# Substitutions in a nanobody against a polyketide cyclase

A tyrosine in one of the target's loops lay where hydrophobic and polar contacts met, with a phenylalanine of the nanobody packed against it and an aspartate hydrogen-bonded to it. The target was a polyketide cyclase from Actinomycetes. All structures, and all gains, losses and ties in binding, came from computation rather than measurement.

Target sequence: MTVRRPFAVVARLLADPSRYSEWAIDYFTSPVAKVDVSTYRVSTPPGDRRFRVDADVDRGTFDLYLAPLDGPFSYPIPIRVLHNGEGADVIFTVTREPELSDEDWRLSLLSLENELNALKRLLES

Starting nanobody: QVQLVESGGGSVQAGGSLRLSCAASGNTSSIYKMGWFRQGPGKEREGVASILTVDGSTYYTDSVKGRFTISQDNAKNTIYLQMNSLKPEDTAMYFCAGRVITVFSLRDGGTAIYWGRGTQVTVSS

A model of the two together, with the target as the first chain:
């Protein structure tokens, strides 16, 4: 997805876990609240979750982690930001697990498109 | 936040009909699949019927095919279950469910499901 904003503006937003509820609204149903140095808490449809962003703003790399309150963090969800002239490209990588139904995969892609469009609107406003 | 409110439950004689309604409110644009589940006494919750909100595709468990019809009114964010030719074995608590499927929910080991409180259906012989 191409965003008509400088790399640094895009990277700063994605490095702040508290900003994710402004655009990832399908899953983040409350404000994202800081719990400690690197861990946040947020309400989601299945219950509260711990949330973490491992960010390297200079490289444009953002690895997202979610966990139940009493469980381990997931495998990362990788986001990359690349320079593109005066703008930036946001790359959200998703892999389909073998057990995932065609229906669930299609629905996840529709949700991703809606959330990325919300991110684009947030950044370009 | 999504809230699901069922209505239309009650008692009916075998061979009778009932129409259940489930009204969704809140951030309903995030729901891509809605459906009905039921739980009889001492039994696990089982799927009855579902509908994809994006294209209207429907699915039924075998025991209700030809007797039950699921439908939607997207203008009202409401789904319906028309239950005809009711049998005593259809006696159960009927629950509305809405699925939110995002890349975030896939990584935390589950799909996001909103549940209604349920409505009782009792079919007497």
């Amino acid at each position: 997805m191409t965003v008509r904003r400088p790399f640094a503006v895009v990277a700063r937003l994605l490095a702040d876990p508290s900003r994710y509820s402004e655009w990832a609204i399908d899953y983040f149903t409350s404000p994202v609240a800081k719990v400690d140095v690197s861990t946040y808490r947020v309400s989601t449809p299945p219950g509260d979750r711990r949330f973490r962003v491992d960010a390297d703003v200079d490289r444009g790399t953002f690895d997202l982690y979610l966990a139940p309150l009493d469980g381990p963090f997931s495998y990362p969800i990788p986001i990359r930001v690349l320079h593109n002239g005066e703008g930036a490209d946001v790359i959200f990588t998703v892999t389909r697990e073998p057990e995932l139904s065609d229906e669930d995969w299609r629905l996840s892609l529709l949700s991703l498109e809606n959330e990325l469009n919300a991110l684009k609107r947030l950044l370009e406003s | 936040q999504v809230q699901l409110v069922e209505s239309g439950g009650g008692s009916v004689q075998a061979g009778g009909s009932l129409r259940l309604s489930c009204a969704a409110s809140g951030n309903t644009s995030s729901i891509y699949k809605m459906g009905w589940f039921r739980q009889g006494p001492g039994k696990e919750r089982e799927g009855v019927a579902s509908i994809l909100t994006v294209d209207g595709s429907t699915y039924y468990t075998d025991s209700v095919k030809g007797r039950f019809t699921i439908s939607q009114d997207n203008a009202k964010n409401t789904i319906y279950l028309q239950m005809n030719s009711l049998k005593p074995e259809d006696t159960a608590m009927y629950f509305c469910a809405g699925r939110v499927i995002t890349v975030f929910s896939l990584r935390d080991g589950g799909t996001a499901i909103y549940w209604g409180r349920g409505t009782q259906v009792t079919v007497s012989s």

That tyrosine was the target's Tyr27. Numbering runs sequentially along each chain, without an antibody scheme. Each candidate was built on the current lead, initially the starting nanobody, and compared with it.

## F104L

The binder's Phe104, in CDR3, sat among target Ala24, Tyr27, Phe28, Leu64, Leu66 and Ile77. Replacing it with leucine was predicted to weaken binding, and the candidate was dropped. No reliable complex emerged. Leucine is hydrophobic too, so this pocket probably needed the size or flat face of the ring.

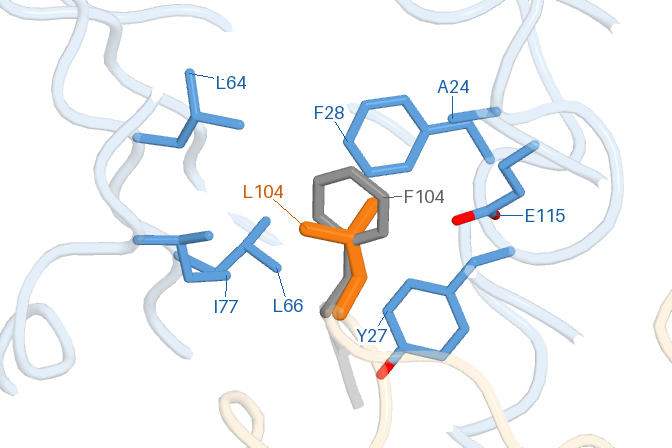
F104L near target Tyr27, Phe28, Leu64 and Ile77, with the old side chain gray, the new one orange and target residues blue. The close-ups each come from a single predicted structure, whose polar contacts are dashed; the text counts only contacts that most of the models share.

## L106M

Leu106 of CDR3 rested against target Leu100. With methionine there, computed binding stayed about level, and leucine was retained. Met106 touched target Trp105 and Ser108 as well as Leu100, but its longer reach brought no evident benefit.

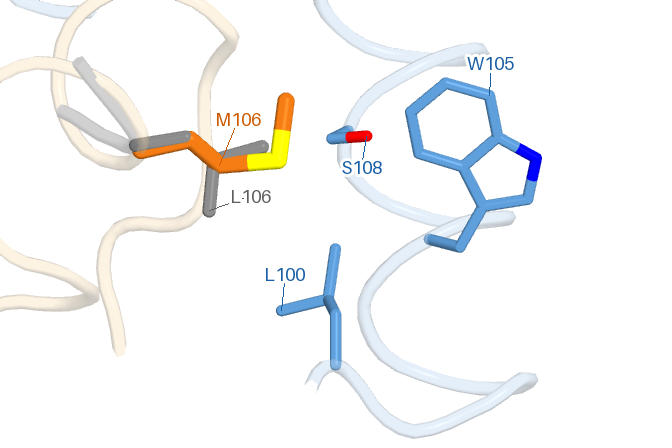
L106M with target Leu100, Trp105 and Ser108.

## I101L, T102V and S105N

In CDR3, Ile101 lay on target Asp104, Leu107 and Ser108, Thr102 on target Asp26 and Ser111, and Ser105 on target Tyr27. The candidate was predicted to bind more weakly and was set aside. Its placement on the target was uncertain. Altered branching at 101, the lost hydroxyl at 102 or the added amide at 105 could each have contributed.

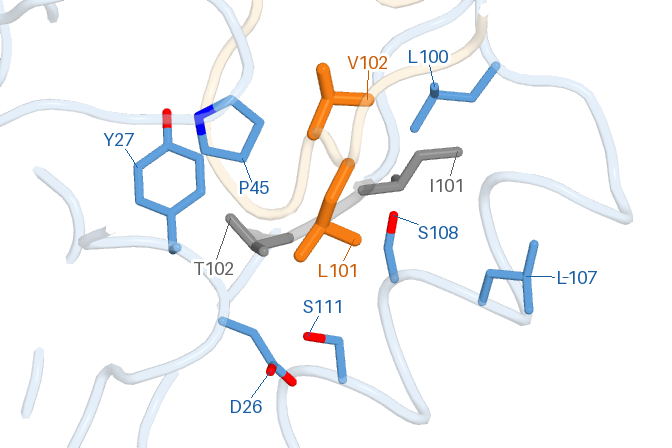
I101L and T102V near target Asp26, Leu107, Ser108 and Ser111.

## Y32R

Tyr32 of CDR1 packed against Leu107, Leu110 and Ser111 on a target helix and hydrogen-bonded to its Asn114. Arginine was predicted to strengthen binding, making this candidate the current lead. Arg32 kept the Ser111 contact and formed a salt bridge with target Asp26, while the binder's Leu52 lost touch with target Glu103. Pairing with the acidic loop residue apparently outweighed the tyrosine's lost contacts.

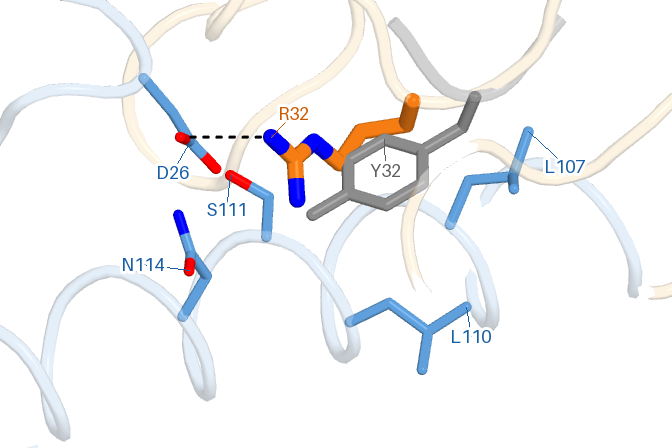
Y32R with target Asp26, Leu107, Ser111 and Asn114.

## Y114H

In the current lead, Tyr114 of CDR3 packed on target Pro45 and hydrogen-bonded to its backbone. Computed binding went down with histidine, so tyrosine stayed. His114 only grazed the proline, and a new hydrogen bond from binder Arg107 to target Tyr75 did not compensate. Aromatic rings pack well on proline, and the smaller imidazole probably fell short.

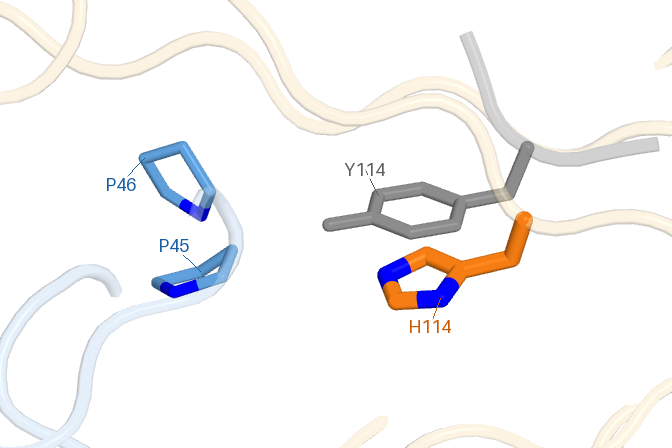
Y114H beside target Pro45 and Pro46.

## R32Y, V103L and F104L

This candidate restored tyrosine in place of Arg32, the partner of target Asp26, and put leucines at two CDR3 positions. Val103 had touched target Phe92, Val94, Ser108 and Leu112, and Phe104 had filled the pocket by target Tyr27. Predicted binding fell sharply, and the candidate was discarded. It had no dependable bound arrangement. Tyr32 and Leu104 had each already proved the poorer option in single comparisons, so V103L could not be judged.

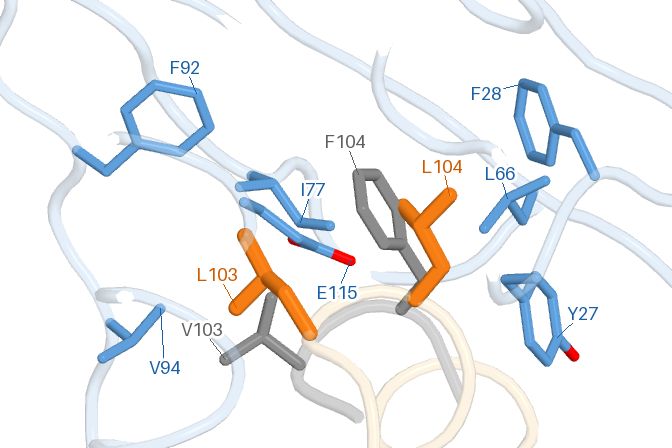
F104L and V103L among target Tyr27, Phe28, Phe92 and Val94.

## S30G

Ser30 of CDR1 lay against target Asp26. With glycine, the nanobody was predicted to bind more tightly and became the current lead. Gly30 hardly touched Asp26, but binder Ser29 gained a hydrogen bond to it, and Leu52 replaced Lys33 in packing against target Glu103. Glycine's backbone freedom may have let CDR1 settle more favorably.

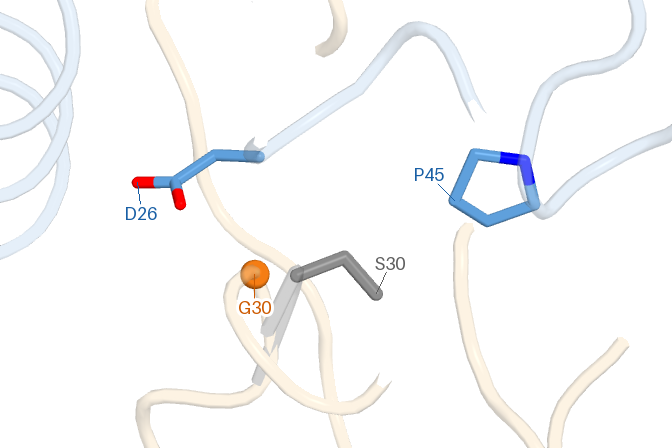
S30G with target Asp26 and Pro45.

## G30S and R32K

Serine returned in place of Gly30, which skimmed target Asp26. Lysine replaced Arg32, which paired with Asp26 and by then packed on target Leu107 and Ser111. Computed binding went down steeply, and neither substitution was kept. Lys32 made the same contacts as arginine and Ser30 again rested on Asp26, while binder Ser29 lost a hydrogen bond to the backbone of target Ile25. Giving up the glycine probably accounted for some of the drop, but the contacts did not explain its size.

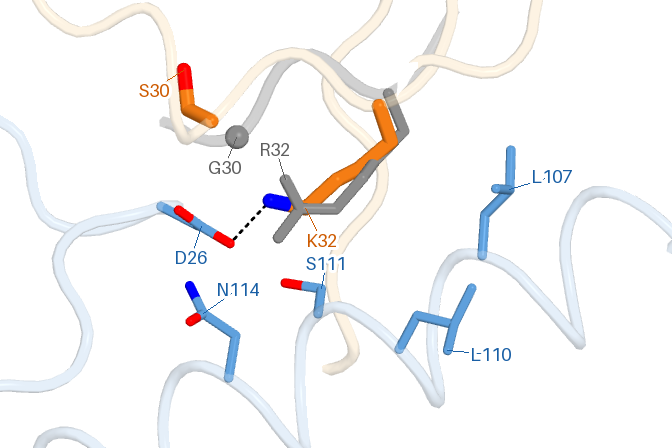
R32K and G30S near target Asp26, Leu107 and Ser111.

## R32L, S105W and D108Q

Arg32 of CDR1 paired with target Asp26, and Ser105 of CDR3 touched target Tyr27. Nearby, binder Asp108 hydrogen-bonded to Tyr27 and formed a salt bridge with target Arg49. Together the substitutions were predicted to weaken binding greatly, leaving the current lead in place.

Both salt bridges disappeared, and Gln108 shifted toward target Leu66, Ser74 and Ile77. Trp105 reached the target residues that had surrounded Phe104, while binder Val103 left target Phe92. The lost charges and a rearranged CDR3 were both plausible causes.

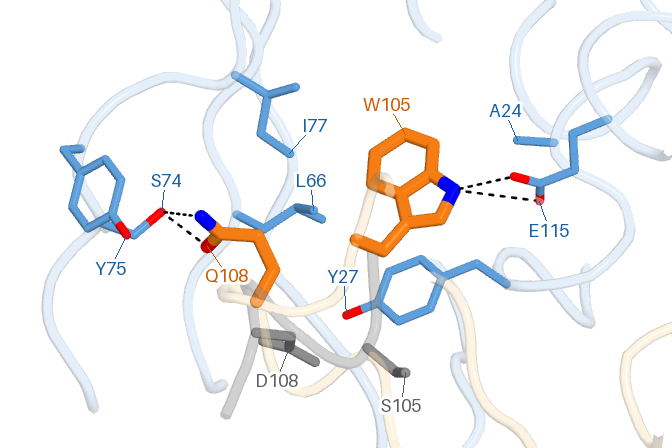
D108Q and S105W near target Tyr27, Leu66, Ser74 and Ile77.

## S29N and S105L

Ser29 of CDR1 hydrogen-bonded to target Asp26 and the backbone of Ile25, and Ser105 of CDR3 lay on target Tyr27. Computed binding went up, and both substitutions entered the current lead. Asn29 kept the backbone bond and packed on Ile25, while Leu105 spanned target Tyr27 and Pro46. Covering these rings with a nonpolar side chain may have helped, although binder Ile101 and Thr102 lost some packing and this candidate could not separate the two substitutions.

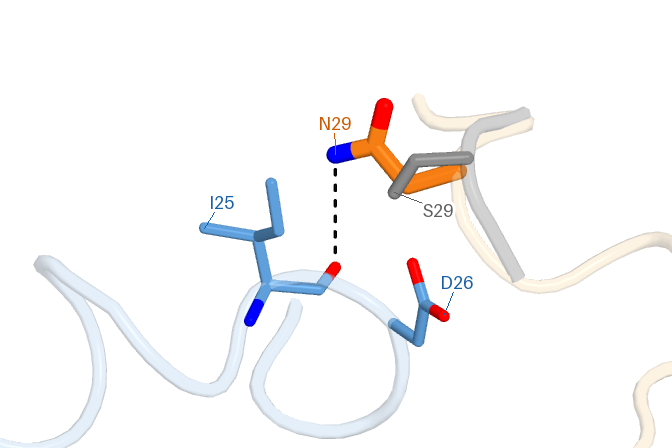
S29N beside target Ile25 and Asp26.

## G30F, R99S and D108T

Gly30 of CDR1 sat at the edge of target Asp26. In CDR3, Arg99 paired with target Asp104, and Asp108 engaged target Tyr27 and Arg49. This candidate was predicted to bind far more weakly and went no further. No trustworthy complex was obtained. It removed salt-bridging residues and added bulk where glycine had been favored, and any of these might have been costly.

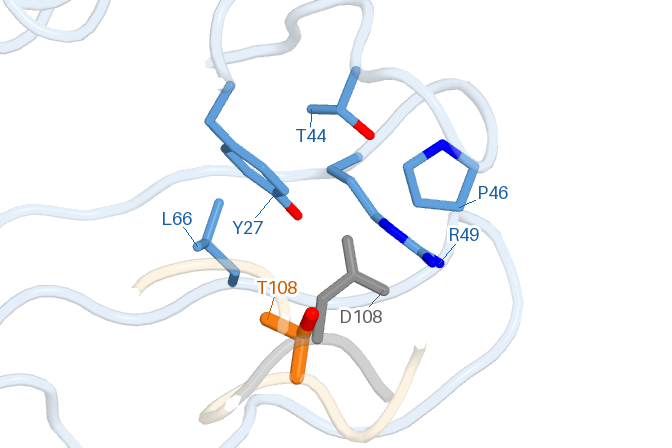
D108T near target Tyr27, Pro46 and Arg49.

## L52V, V103A and T111E

Leu52 of CDR2 packed on target Glu103 and Leu107. In CDR3, Val103 touched target Phe92, Val94, Ser108 and Leu112, while Thr111 brushed target Pro46. The combination was predicted to strengthen binding and became the current lead.

Val52 and Glu111 kept their predecessors' contacts, and Ala103 retained only Leu112. Binder Lys33 gained packing on target Glu103 and Leu107 and a salt bridge with target Asp104, while Phe104 lost contact with target Leu66. Smaller side chains may have let the nanobody sit closer to the helix, but no single substitution could be credited.

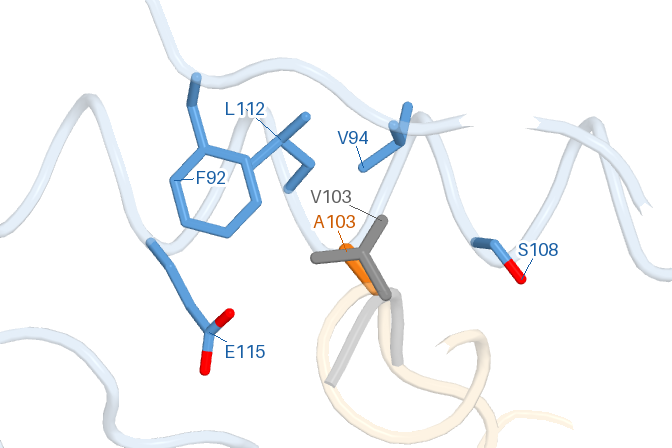
V103A with target Phe92, Val94, Ser108 and Leu112.

## L106N

By this point, Leu106 of CDR3 lay against target Val94, Trp105 and Ser108. Asparagine left predicted binding essentially unchanged and was not adopted. Asn106 traded that packing for a hydrogen bond to Ser108, and binder Arg107 gained a salt bridge with target Glu97. As with methionine, the position seemed tolerant.

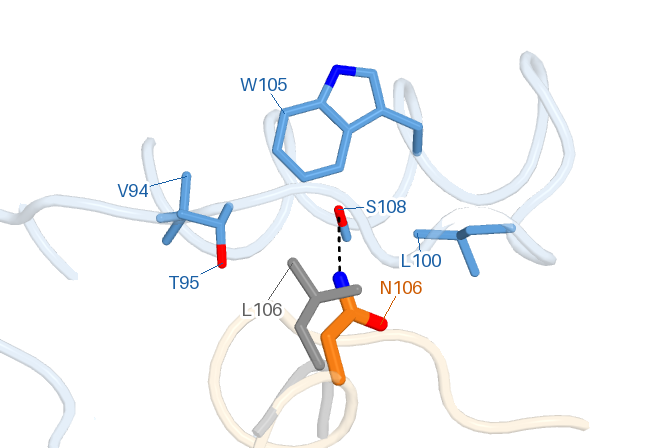
L106N with target Val94, Trp105 and Ser108.

## R107I

Arg107 of CDR3 packed on target Ser74, Tyr75 and Ile77 and hydrogen-bonded to target Thr95. The isoleucine candidate was predicted to bind about as tightly, so the current lead stood. Ile107 touched only Ile77, suggesting that the arginine's charge and other contacts added little net benefit.

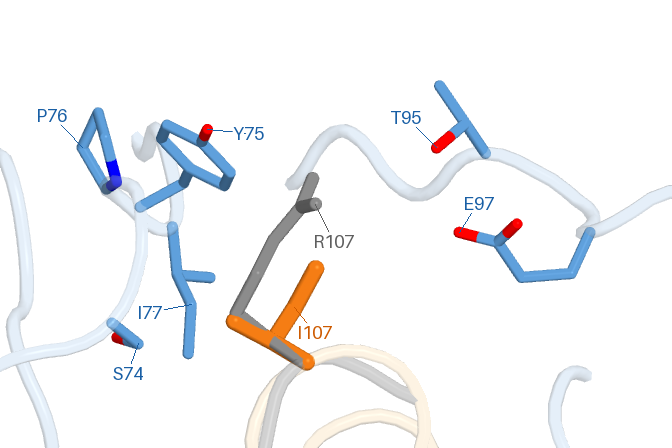
R107I near target Ser74, Tyr75, Ile77 and Thr95.

## L105M and D108N

In CDR3, Leu105 covered target Tyr27 and Pro46, and Asp108 linked Tyr27 with target Arg49. Computed binding went down, and the pair was rejected. Met105 lost Pro46, while Asn108 kept the Tyr27 hydrogen bond and touched target Leu66 but no longer paired with Arg49. Asparagine resembles aspartate without the charge, which pointed to the salt bridge, though the methionine could also have been responsible.

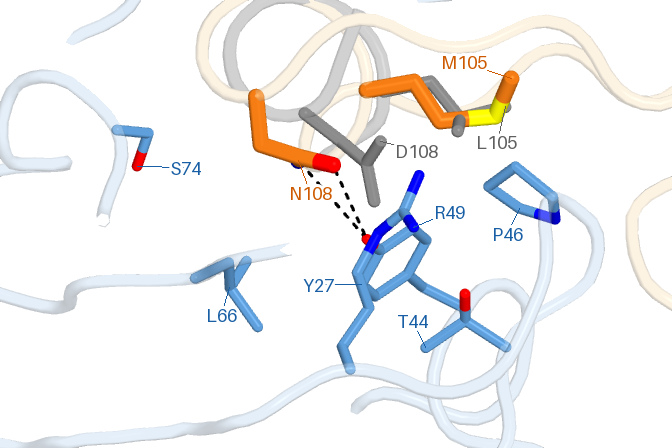
D108N and L105M with target Tyr27, Pro46, Arg49 and Leu66.

## K33H, L106H and D108W

Lys33 of CDR1 formed salt bridges with target Glu103 and Asp104. In CDR3, Leu106 lay by target Trp105, and Asp108 paired with target Arg49. A large drop in binding was predicted, and the current lead was kept.

His33 made no lasting contact, and His106 touched target Leu100. Trp108 spread over target Leu66, Ser74 and Ile77, while binder Phe104 lost target Ala24, Phe28 and Leu64. The broken charge pairs and the disturbed pocket probably outweighed the new packing.

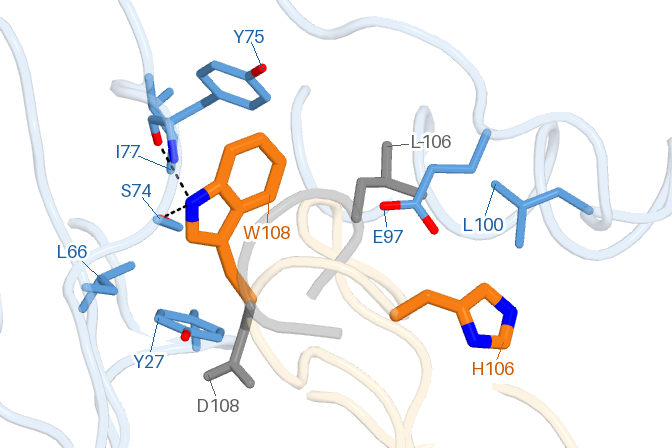
D108W and L106H near target Tyr27, Leu66, Ile77 and Leu100.

## N29S

Asn29 of CDR1 hydrogen-bonded to the backbone of target Ile25. Returning it to serine made little difference to computed binding, and asparagine remained. Ser29 bonded to target Asp26 instead. This suggested that the earlier gain from S29N and S105L owed more to the leucine.

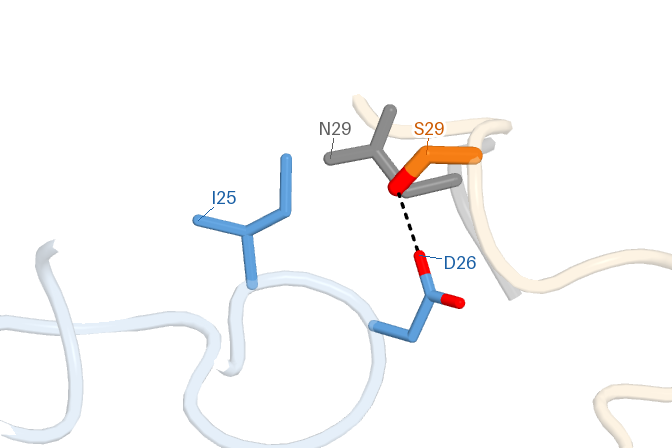
N29S beside target Ile25 and Asp26.

## The resulting design

The best design carried S29N, S30G, Y32R, L52V, V103A, S105L and T111E. It was predicted to bind far more tightly than the starting nanobody, with a confidently modelled interface.

Final sequence: QVQLVESGGGSVQAGGSLRLSCAASGNTNGIRKMGWFRQGPGKEREGVASIVTVDGSTYYTDSVKGRFTISQDNAKNTIYLQMNSLKPEDTAMYFCAGRVITAFLLRDGGEAIYWGRGTQVTVSS

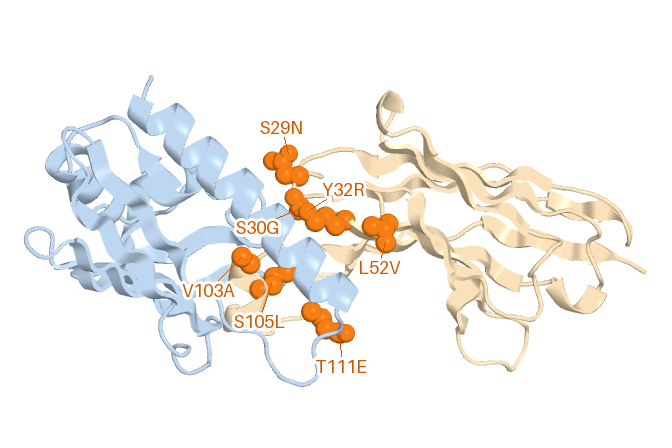
The final complex, with the target pale blue, the binder pale orange and the side chains that differ from the start as orange spheres.

## What this target wants from a binder

The predictions favored aromatic side chains at two CDR3 positions: Phe104 in the hydrophobic pocket formed by target Tyr27, Phe28, Leu64 and Ile77, and Tyr114 against target Pro45. Smaller replacements lowered computed binding at both. Leucine at binder position 105 appeared to suit target Tyr27 and Pro46.

Around this core, the favored designs matched the target's charges. Binder Arg32 paired with target Asp26, the best-supported case, while Lys33 and Arg99 faced the acidic helix bearing target Glu103 and Asp104. Binder Asp108 met target Tyr27 and Arg49, and every candidate that replaced it fared worse, though always alongside other substitutions.

Glycine was favored at binder position 30, alanine was accommodated at 103, and positions 29, 106 and 107 tolerated the single substitutions tried. The predictions argued against shrinking the aromatic anchors and, less directly, against removing the paired charges or placing tryptophan at 105 or 108, where it could crowd Phe104's pocket.